Researcher: The target is arsenate reductase, with the sequence MRKFYYLSSCDTCQKIMKTLDLPKDVELIDIKQTNIDAKTLDWLKEKVGSYEGMFSKRAMKFRSQGLHEMNLTEADYRKYMLEEYTFLKRPFVIYDEHVWIGNAKKEVESAREFFAKNK

The starting minibinder is GRSFAQMSPPLRRAVLRRRRLFRQVRIVDDQIDRFAGDRRAQRRLRARRNRLYEALNETFDDIDYYQ

This is the structural model for those sequences.
Amino acid sequence: MRKFYYLSSCDTCQKIMKTLDLPKDVELIDIKQTNIDAKTLDWLKEKVGSYEGMFSKRAMKFRSQGLHEMNLTEADYRKYMLEEYTFLKRPFVIYDEHVWIGNAKKEVESAREFFAKNK
Amino acid sequence: GRSFAQMSPPLRRAVLRRRRLFRQVRIVDDQIDRFAGDRRAQRRLRARRNRLYEALNETFDDIDYYQ
Repeated sequence: MRKFYYLSSCDTCQKIMKTLDLPKDVELIDIKQTNIDAKTLDWLKEKVGSYEGMFSKRAMKFRSQGLHEMNLTEADYRKYMLEEYTFLKRPFVIYDEHVWIGNAKKEVESAREFFAKNK
Repeated sequence: GRSFAQMSPPLRRAVLRRRRLFRQVRIVDDQIDRFAGDRRAQRRLRARRNRLYEALNETFDDIDYYQ
């Protein structure tokens, strides 16, 4: 599985995509057009260790729906991410068994080093 | 905190965009309250607010990245 989940309208996602110089066989998926499917999200959870680790608590709907005041379970995080793309952290980079989540500089640098070594 | 003049150009643009978007949300929220009994207006206004929320979420990513 070789996929890049991002927002094409997001400047940061575009910069990260350029920084990584992804191989051509990586499928680019704009989550605003096509949200992540349950099979892929569940597979990612096994690699990442939690659904919460892939969830964006900055999303406006996290506050507007009152979720920030709740004790959410892993099943809750899964449900909300499948219903609403704005709850996904961005980007998700999948290259075989390797996974990188979000825009933190340490995470982006790790992915960049991997792709630079595997040219 | 950090002054506006000390921000990098992309951070400054993201902060200004965030301010503009929150102002637009306040306007839409006032309209949602004003047209509480109008089901068609409610649907249209809430759809507009959702689009503003999406744009705000993008600016939060940009601010975080450039900060």

Modeller: All structures and binding effects here are computed predictions, not experimental findings.

Researcher: Is the binder mutant with Asp64Gln and Tyr65Gly expected to keep, gain or lose binding?

Modeller: It is likely to lose binding, so the start remains the working design. In the binder's second helix, Asp64 forms a salt bridge with target Arg58, and Tyr65 rests against target Thr12 and Ile16. The mutant cannot be placed reliably; losing the charge, losing the ring or loosening the helix with glycine could each contribute.

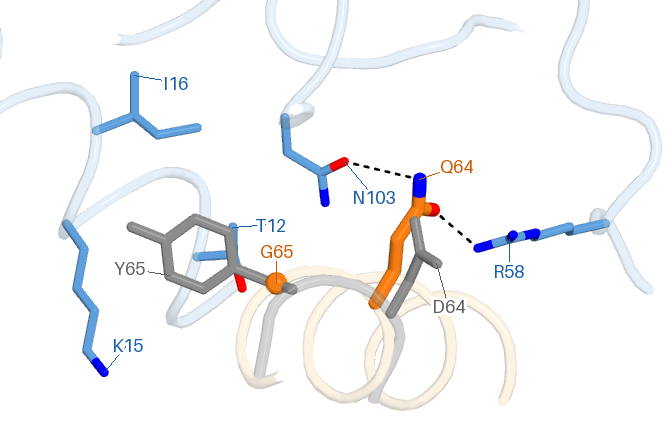
Asp64Gln and Tyr65Gly near target Thr12, Ile16 and Arg58, with old side chains gray, new ones orange and target residues blue. In every panel, a dashed line is a polar contact in that particular model; a bond that most other predictions lack is treated as absent in the text.

Researcher: True or false: Asp62Leu weakens predicted binding.

Modeller: True, and greatly. Binder Asp62, in the second helix, lies near the like-charged target Asp11 but hydrogen-bonds to the side chain and backbone of target Thr12. Leucine's side chain cannot do that, which may be why no dependable binding arrangement emerges.

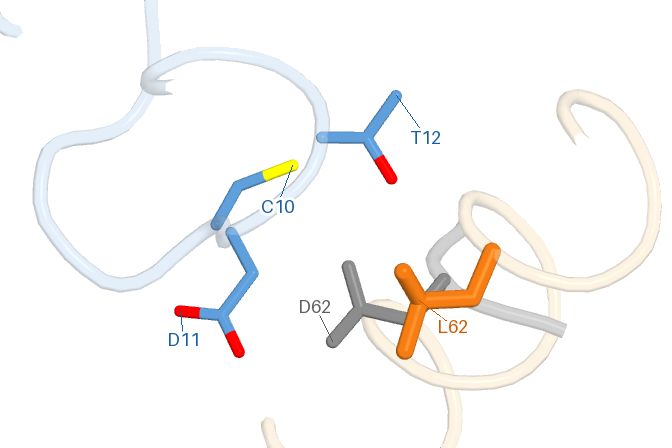
Asp62Leu beside target Cys10, Asp11 and Thr12.

Researcher: Pro10Arg, Tyr53Phe and Tyr65Phe: keep or toss?

Modeller: Keep; predicted binding improves, and this becomes the working design. In the first helix, Arg10 forms a salt bridge with target Asp11, where proline had no lasting contact, though it also nears the positive target Lys15. In the second, Phe53 retains target Met60 and Ser64 and adds Lys61, while Phe65 retains target Thr12 and Ile16 and adds Lys15 and Asn103. Rings without hydroxyls may settle better against these side chains, but no substitution can be credited alone.

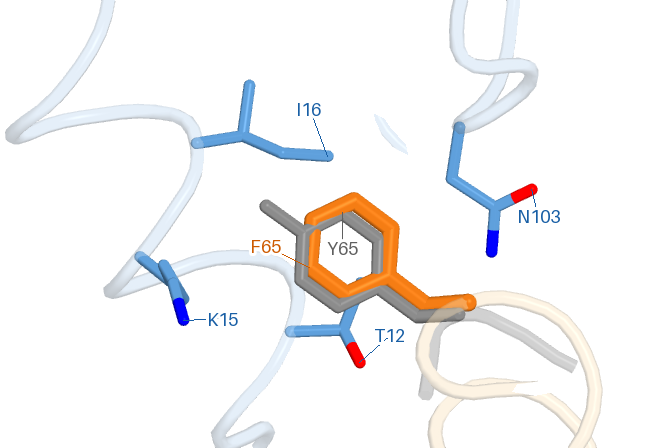
Tyr65Phe among target Thr12, Lys15, Ile16 and Asn103.

Researcher: Should I expect Glu54Tyr with Tyr66Arg to boost binding?

Modeller: No, expect a steep decline. On the second helix, Glu54 pairs with target Lys32 and hydrogen-bonds to target Tyr85, while Tyr66 bonds to target Asp11 and leans on target Lys15. The mutant's placement is uncertain, but removing a negative charge beside one lysine and adding a positive charge beside another could both hurt.

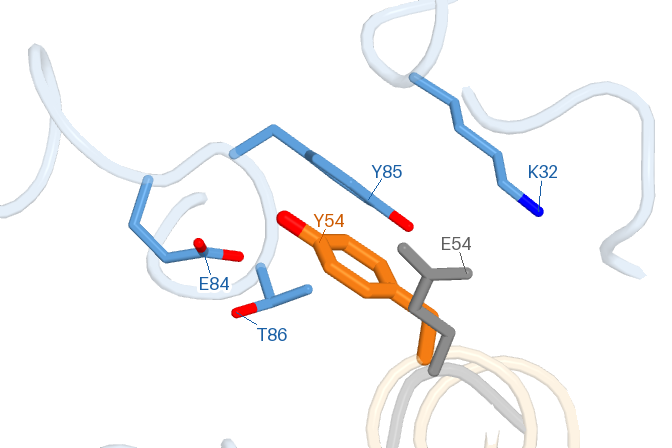
Glu54Tyr overlaid on the earlier design's pose, near target Lys32 and Tyr85.

Researcher: Suppose Asn50Glu and Asp62Asn are introduced. What happens to binding?

Modeller: It probably weakens. Binder Asn50, in the second helix, only grazes target Lys61, and glutamate makes that a salt bridge. However, Asn62 loses aspartate's hydrogen bonds to target Thr12, binder Glu54 lets go of target Tyr85, and binder Asn57 leaves target Ala59. These losses seem to outweigh the new bridge.

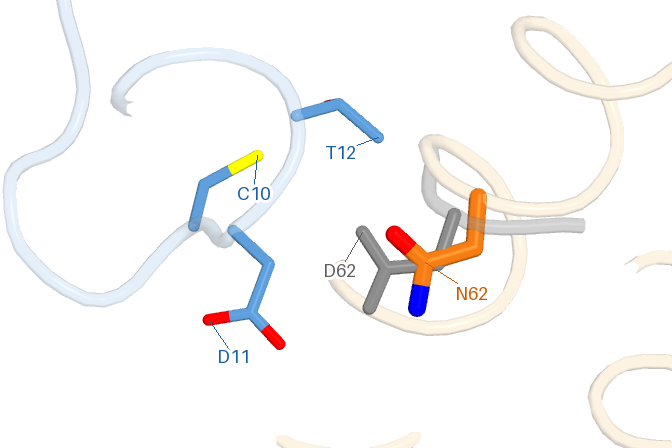
Asp62Asn beside target Cys10, Asp11 and Thr12.

Researcher: Is the Glu58Asn mutant better, worse or the same as the working design?

Modeller: Better, by prediction, and it is carried forward. Glu58, in the second helix, lies against target Leu7, Ser9 and Cys10 and hydrogen-bonds to Ser9. Asparagine keeps that bond and the Cys10 contact, and adds bonds to the target's Ser9 backbone and Arg90. A shorter amide that both donates and accepts hydrogen bonds appears to suit this loop. Among other shifts, binder Glu54 gains a bond to target Ser9, binder Tyr66 switches its bond from target Asp11 to Lys15, and the backbone of binder Gln67 reaches target Lys105.

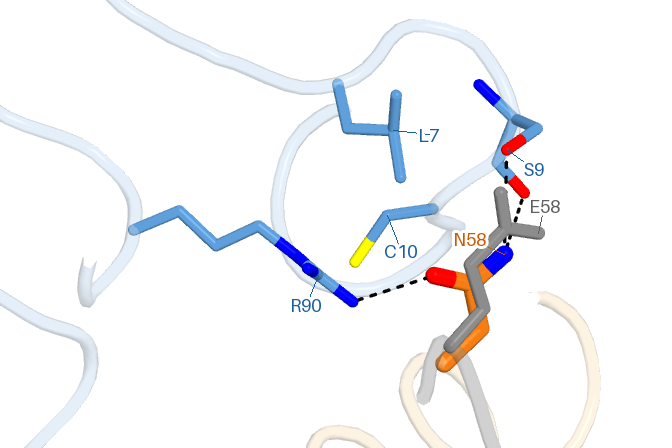
Glu58Asn with target Leu7, Ser9, Cys10 and Arg90.

Researcher: Would Leu56Val, Phe60Arg and Asp61Ser together keep, gain or lose binding?

Modeller: They would likely lose a great deal. In the second helix, Leu56 and Phe60 cover target Met60, Phe60 also meets target Arg58, and Asp61 pairs with target Arg90. No trustworthy complex results, plausibly because the mutant sheds hydrophobic surface, removes a salt bridge and brings a positive charge toward Arg58.

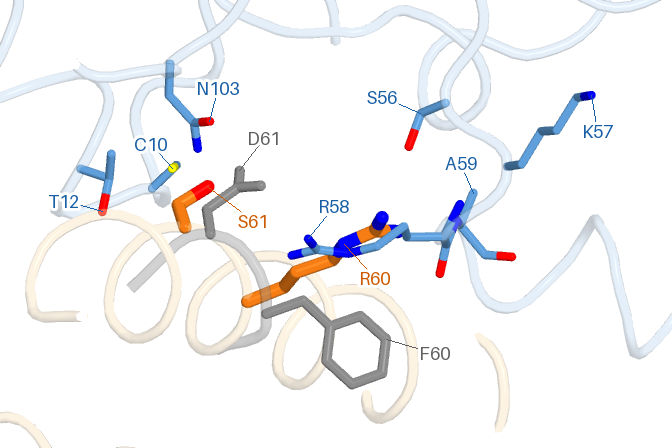
Phe60Arg and Asp61Ser overlaid on the earlier design's pose, near target Cys10, Thr12 and Arg58.

Researcher: True or false: Phe53Leu with Glu54Tyr weakens predicted binding.

Modeller: True, by a wide margin. Binder Phe53 spans target Met60, Lys61 and Ser64, and binder Glu54 links target Ser9, Lys32 and Tyr85. Where the replacements sit is unresolved. Both mutants containing Glu54Tyr fare badly, suggesting that the carboxylate matters, although neither isolates it.

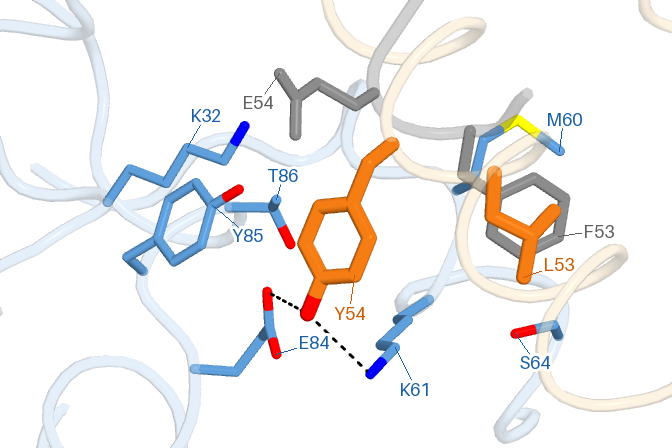
Phe53Leu and Glu54Tyr near target Lys32, Met60, Lys61 and Tyr85.

Researcher: Arg51Asp with Asn57Asp: keep or toss?

Modeller: Keep; modelled binding improves, and both join the working design. The contacts of these second-helix positions do not explain it. Position 51 has no persistent partner before or after, and Asp57, like asparagine, touches target Ala59 and hydrogen-bonds to the backbone of target Met60. Extra negative charge may simply suit a site rich in lysine and arginine.

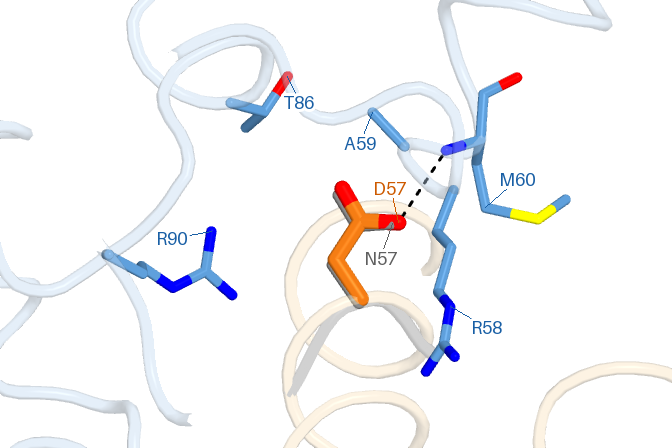
Asn57Asp near target Arg58, Ala59, Met60 and Arg90.

Researcher: Should I expect Phe22Trp with Asn50Phe to boost binding?

Modeller: No, expect a large drop. Position 22, in the first helix, contacts target Met60 with either ring. Phe50, like asparagine, only brushes target Lys61, and also skims target Tyr85. Meanwhile binder Glu54 loses its bond to Tyr85 and its close fit against target Leu7 and Lys32, so added bulk may disturb that region.

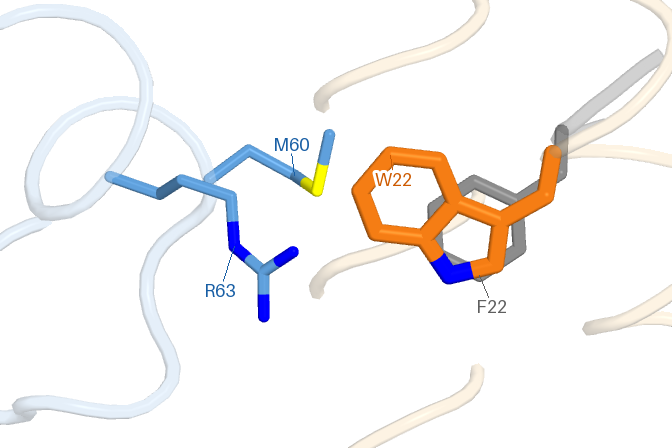
Phe22Trp beside target Met60 and Arg63.

Researcher: Suppose the binder takes Arg2Leu, Asn50Asp and Tyr66Phe. What happens to binding?

Modeller: Probably little changes, and the working design stays. Position 2, in a loop, has no stable target contact either way. Asp50 gains a salt bridge to target Lys61, while Phe66 gives up the hydrogen bond to target Lys15 but lies against target Asp11, Thr12 and Lys15. These effects may be small or may cancel.

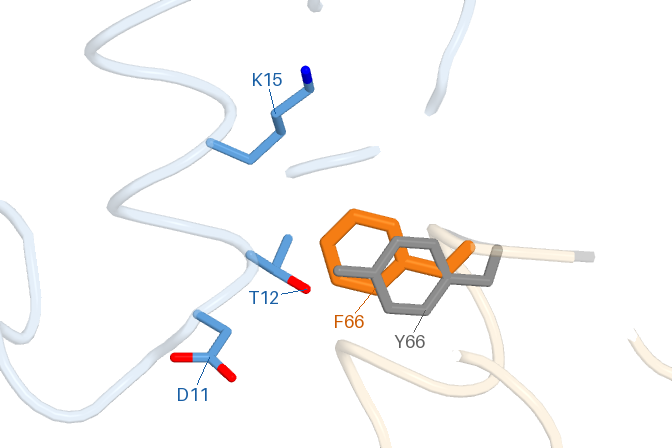
Tyr66Phe with target Asp11, Thr12 and Lys15.

Researcher: Is the mutant with Glu54Gln, Asn58Leu and Phe65Tyr better, worse or the same?

Modeller: Far worse, by prediction. Binder Gln54 holds only a hydrogen bond to target Lys32, without the salt bridge or the bonds to target Ser9 and Tyr85. Leu58 touches target Leu7, Ser9 and Cys10 but cannot replace asparagine's hydrogen bonds. Tyr65 loses contact with target Lys15, and binder Asp62 releases the backbone of target Thr12. The thinner polar network is a plausible cause.

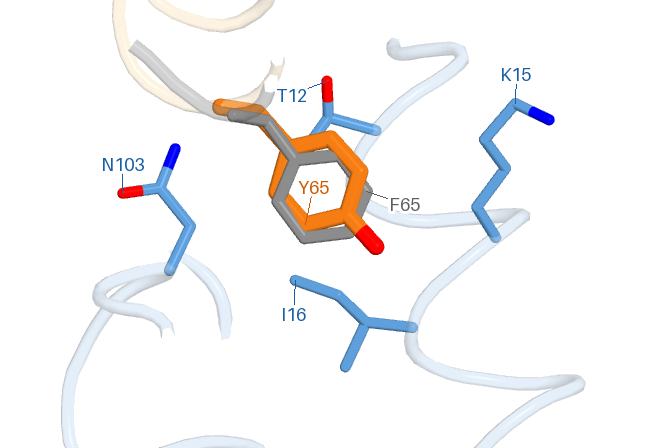
Phe65Tyr among target Thr12, Lys15, Ile16 and Asn103.

Researcher: Is Asn50Asp alone expected to keep, gain or lose binding?

Modeller: It is likely to keep it, and is not adopted. A glancing contact with target Lys61 becomes a salt bridge, but perhaps the pairing only just repays the cost of drawing both charges away from water.

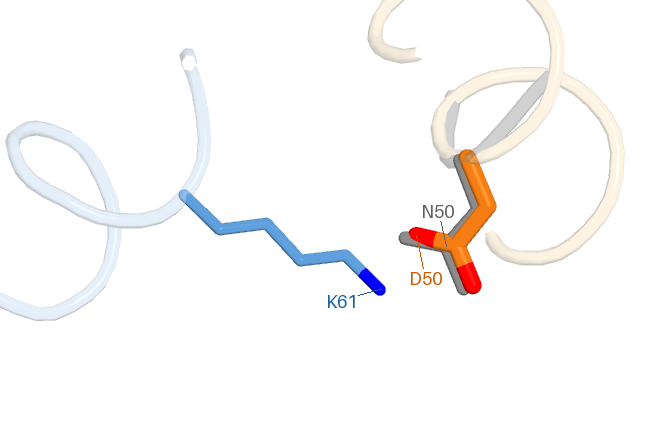
Asn50Asp beside target Lys61.

Researcher: True or false: Asp64Glu, Tyr66Phe and Gln67Lys together weaken predicted binding.

Modeller: False; it barely shifts, and the working design stands. Glu64 touches target Arg58 without aspartate's salt bridge, but binder Asp61 picks one up there, possibly compensating. Phe66 stays against target Lys15 without a hydrogen bond. Position 67, at the binder's tail, bonds to target Lys105 through its backbone, which lysine preserves.

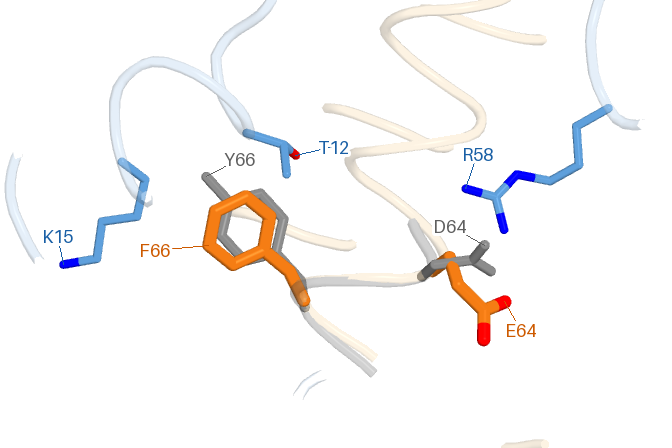
Asp64Glu and Tyr66Phe near target Thr12, Lys15 and Arg58.

Researcher: Tyr66Phe alone: keep or toss?

Modeller: Either, since computed binding is about the same; tyrosine stays. The hydrogen bond to target Lys15 disappears, the ring contact remains, and the backbone of binder Asp62 gains a bond to target Thr12. The hydroxyl seems dispensable.

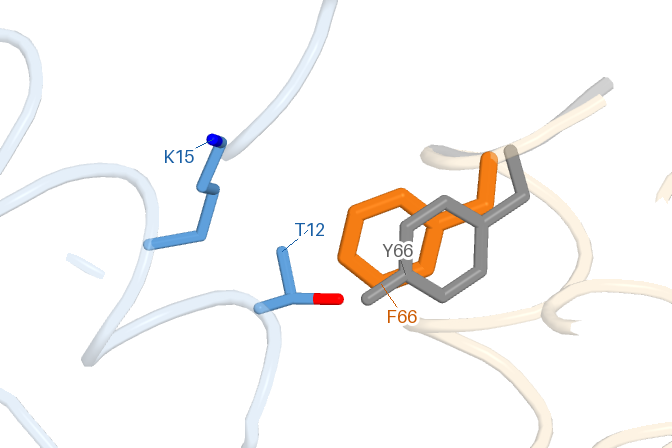
Tyr66Phe beside target Thr12 and Lys15.

Researcher: Should I expect Arg20Glu to boost binding?

Modeller: No, expect no real change, so arginine remains. Neither side chain engages the target steadily from this first-helix position. Added negative charge apparently does not help everywhere.

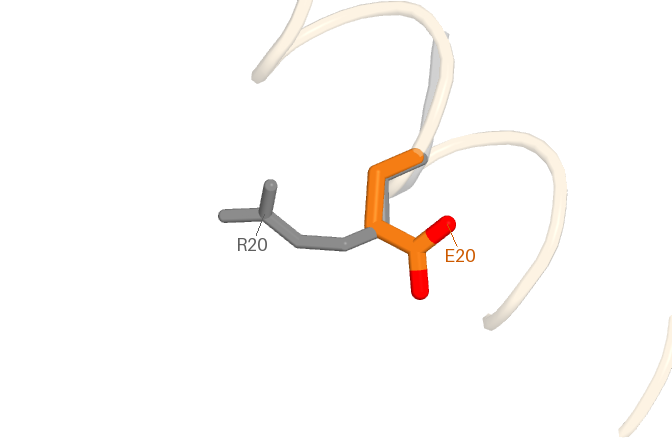
Arg20Glu, with no target residue near enough to be drawn.

Researcher: Suppose Asp64Ser is introduced. What happens to binding?

Modeller: Probably very little, and it is not taken forward. Serine replaces the salt bridge to target Arg58 with a hydrogen bond, and binder Phe65 gains contact with target Asn103. A neutral polar contact may be enough here.

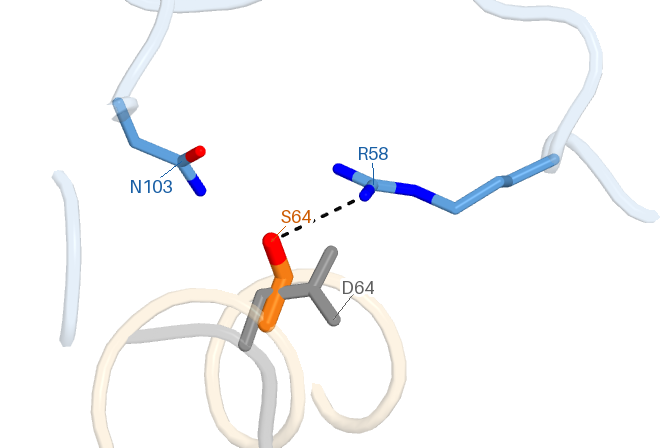
Asp64Ser near target Arg58 and Asn103.

Researcher: Which design is best overall?

Modeller: The working design carrying Pro10Arg, Arg51Asp, Tyr53Phe, Asn57Asp, Glu58Asn and Tyr65Phe. It is predicted to bind far better than the start, with a confidently modelled interface. Its sequence is GRSFAQMSPRLRRAVLRRRRLFRQVRIVDDQIDRFAGDRRAQRRLRARRNDLFEALDNTFDDIDFYQ

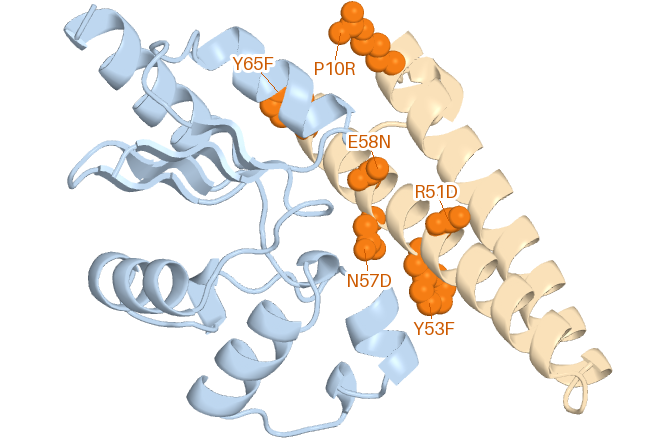
The whole final complex, with the target pale blue, the binder pale orange and side chains that differ from the start as orange spheres.

Researcher: What does this target want from a binder?

Modeller: The predictions favor an interface carried mainly by the second helix. Hydrophobic binder residues Phe53, Leu56 and Phe60, joined by Phe22, surround target Met60, while binder Phe65 covers target Thr12, Lys15 and Ile16.

They also favor specific polar groups: glutamate at 54 for target Ser9, Lys32 and Tyr85, aspartate at 57 for the target's Met60 backbone, asparagine at 58 for target Ser9 and Arg90, and aspartates at 61 and 62 for target Arg90 and Thr12, respectively. Only Glu58Asn is isolated as a gain, and binder Arg10 no longer shows its salt bridge in the final complex.

Binder positions 2, 20, 64, 66 and 67 tolerate some change, and an extra salt bridge from 50 brings no predicted benefit. The predictions argue against leucine at 62 and, from combined substitutions only, against removing the charge at 54, 61 or 62, losing the rings at 60, 65 or 66, or adding bulk at 22 and 50.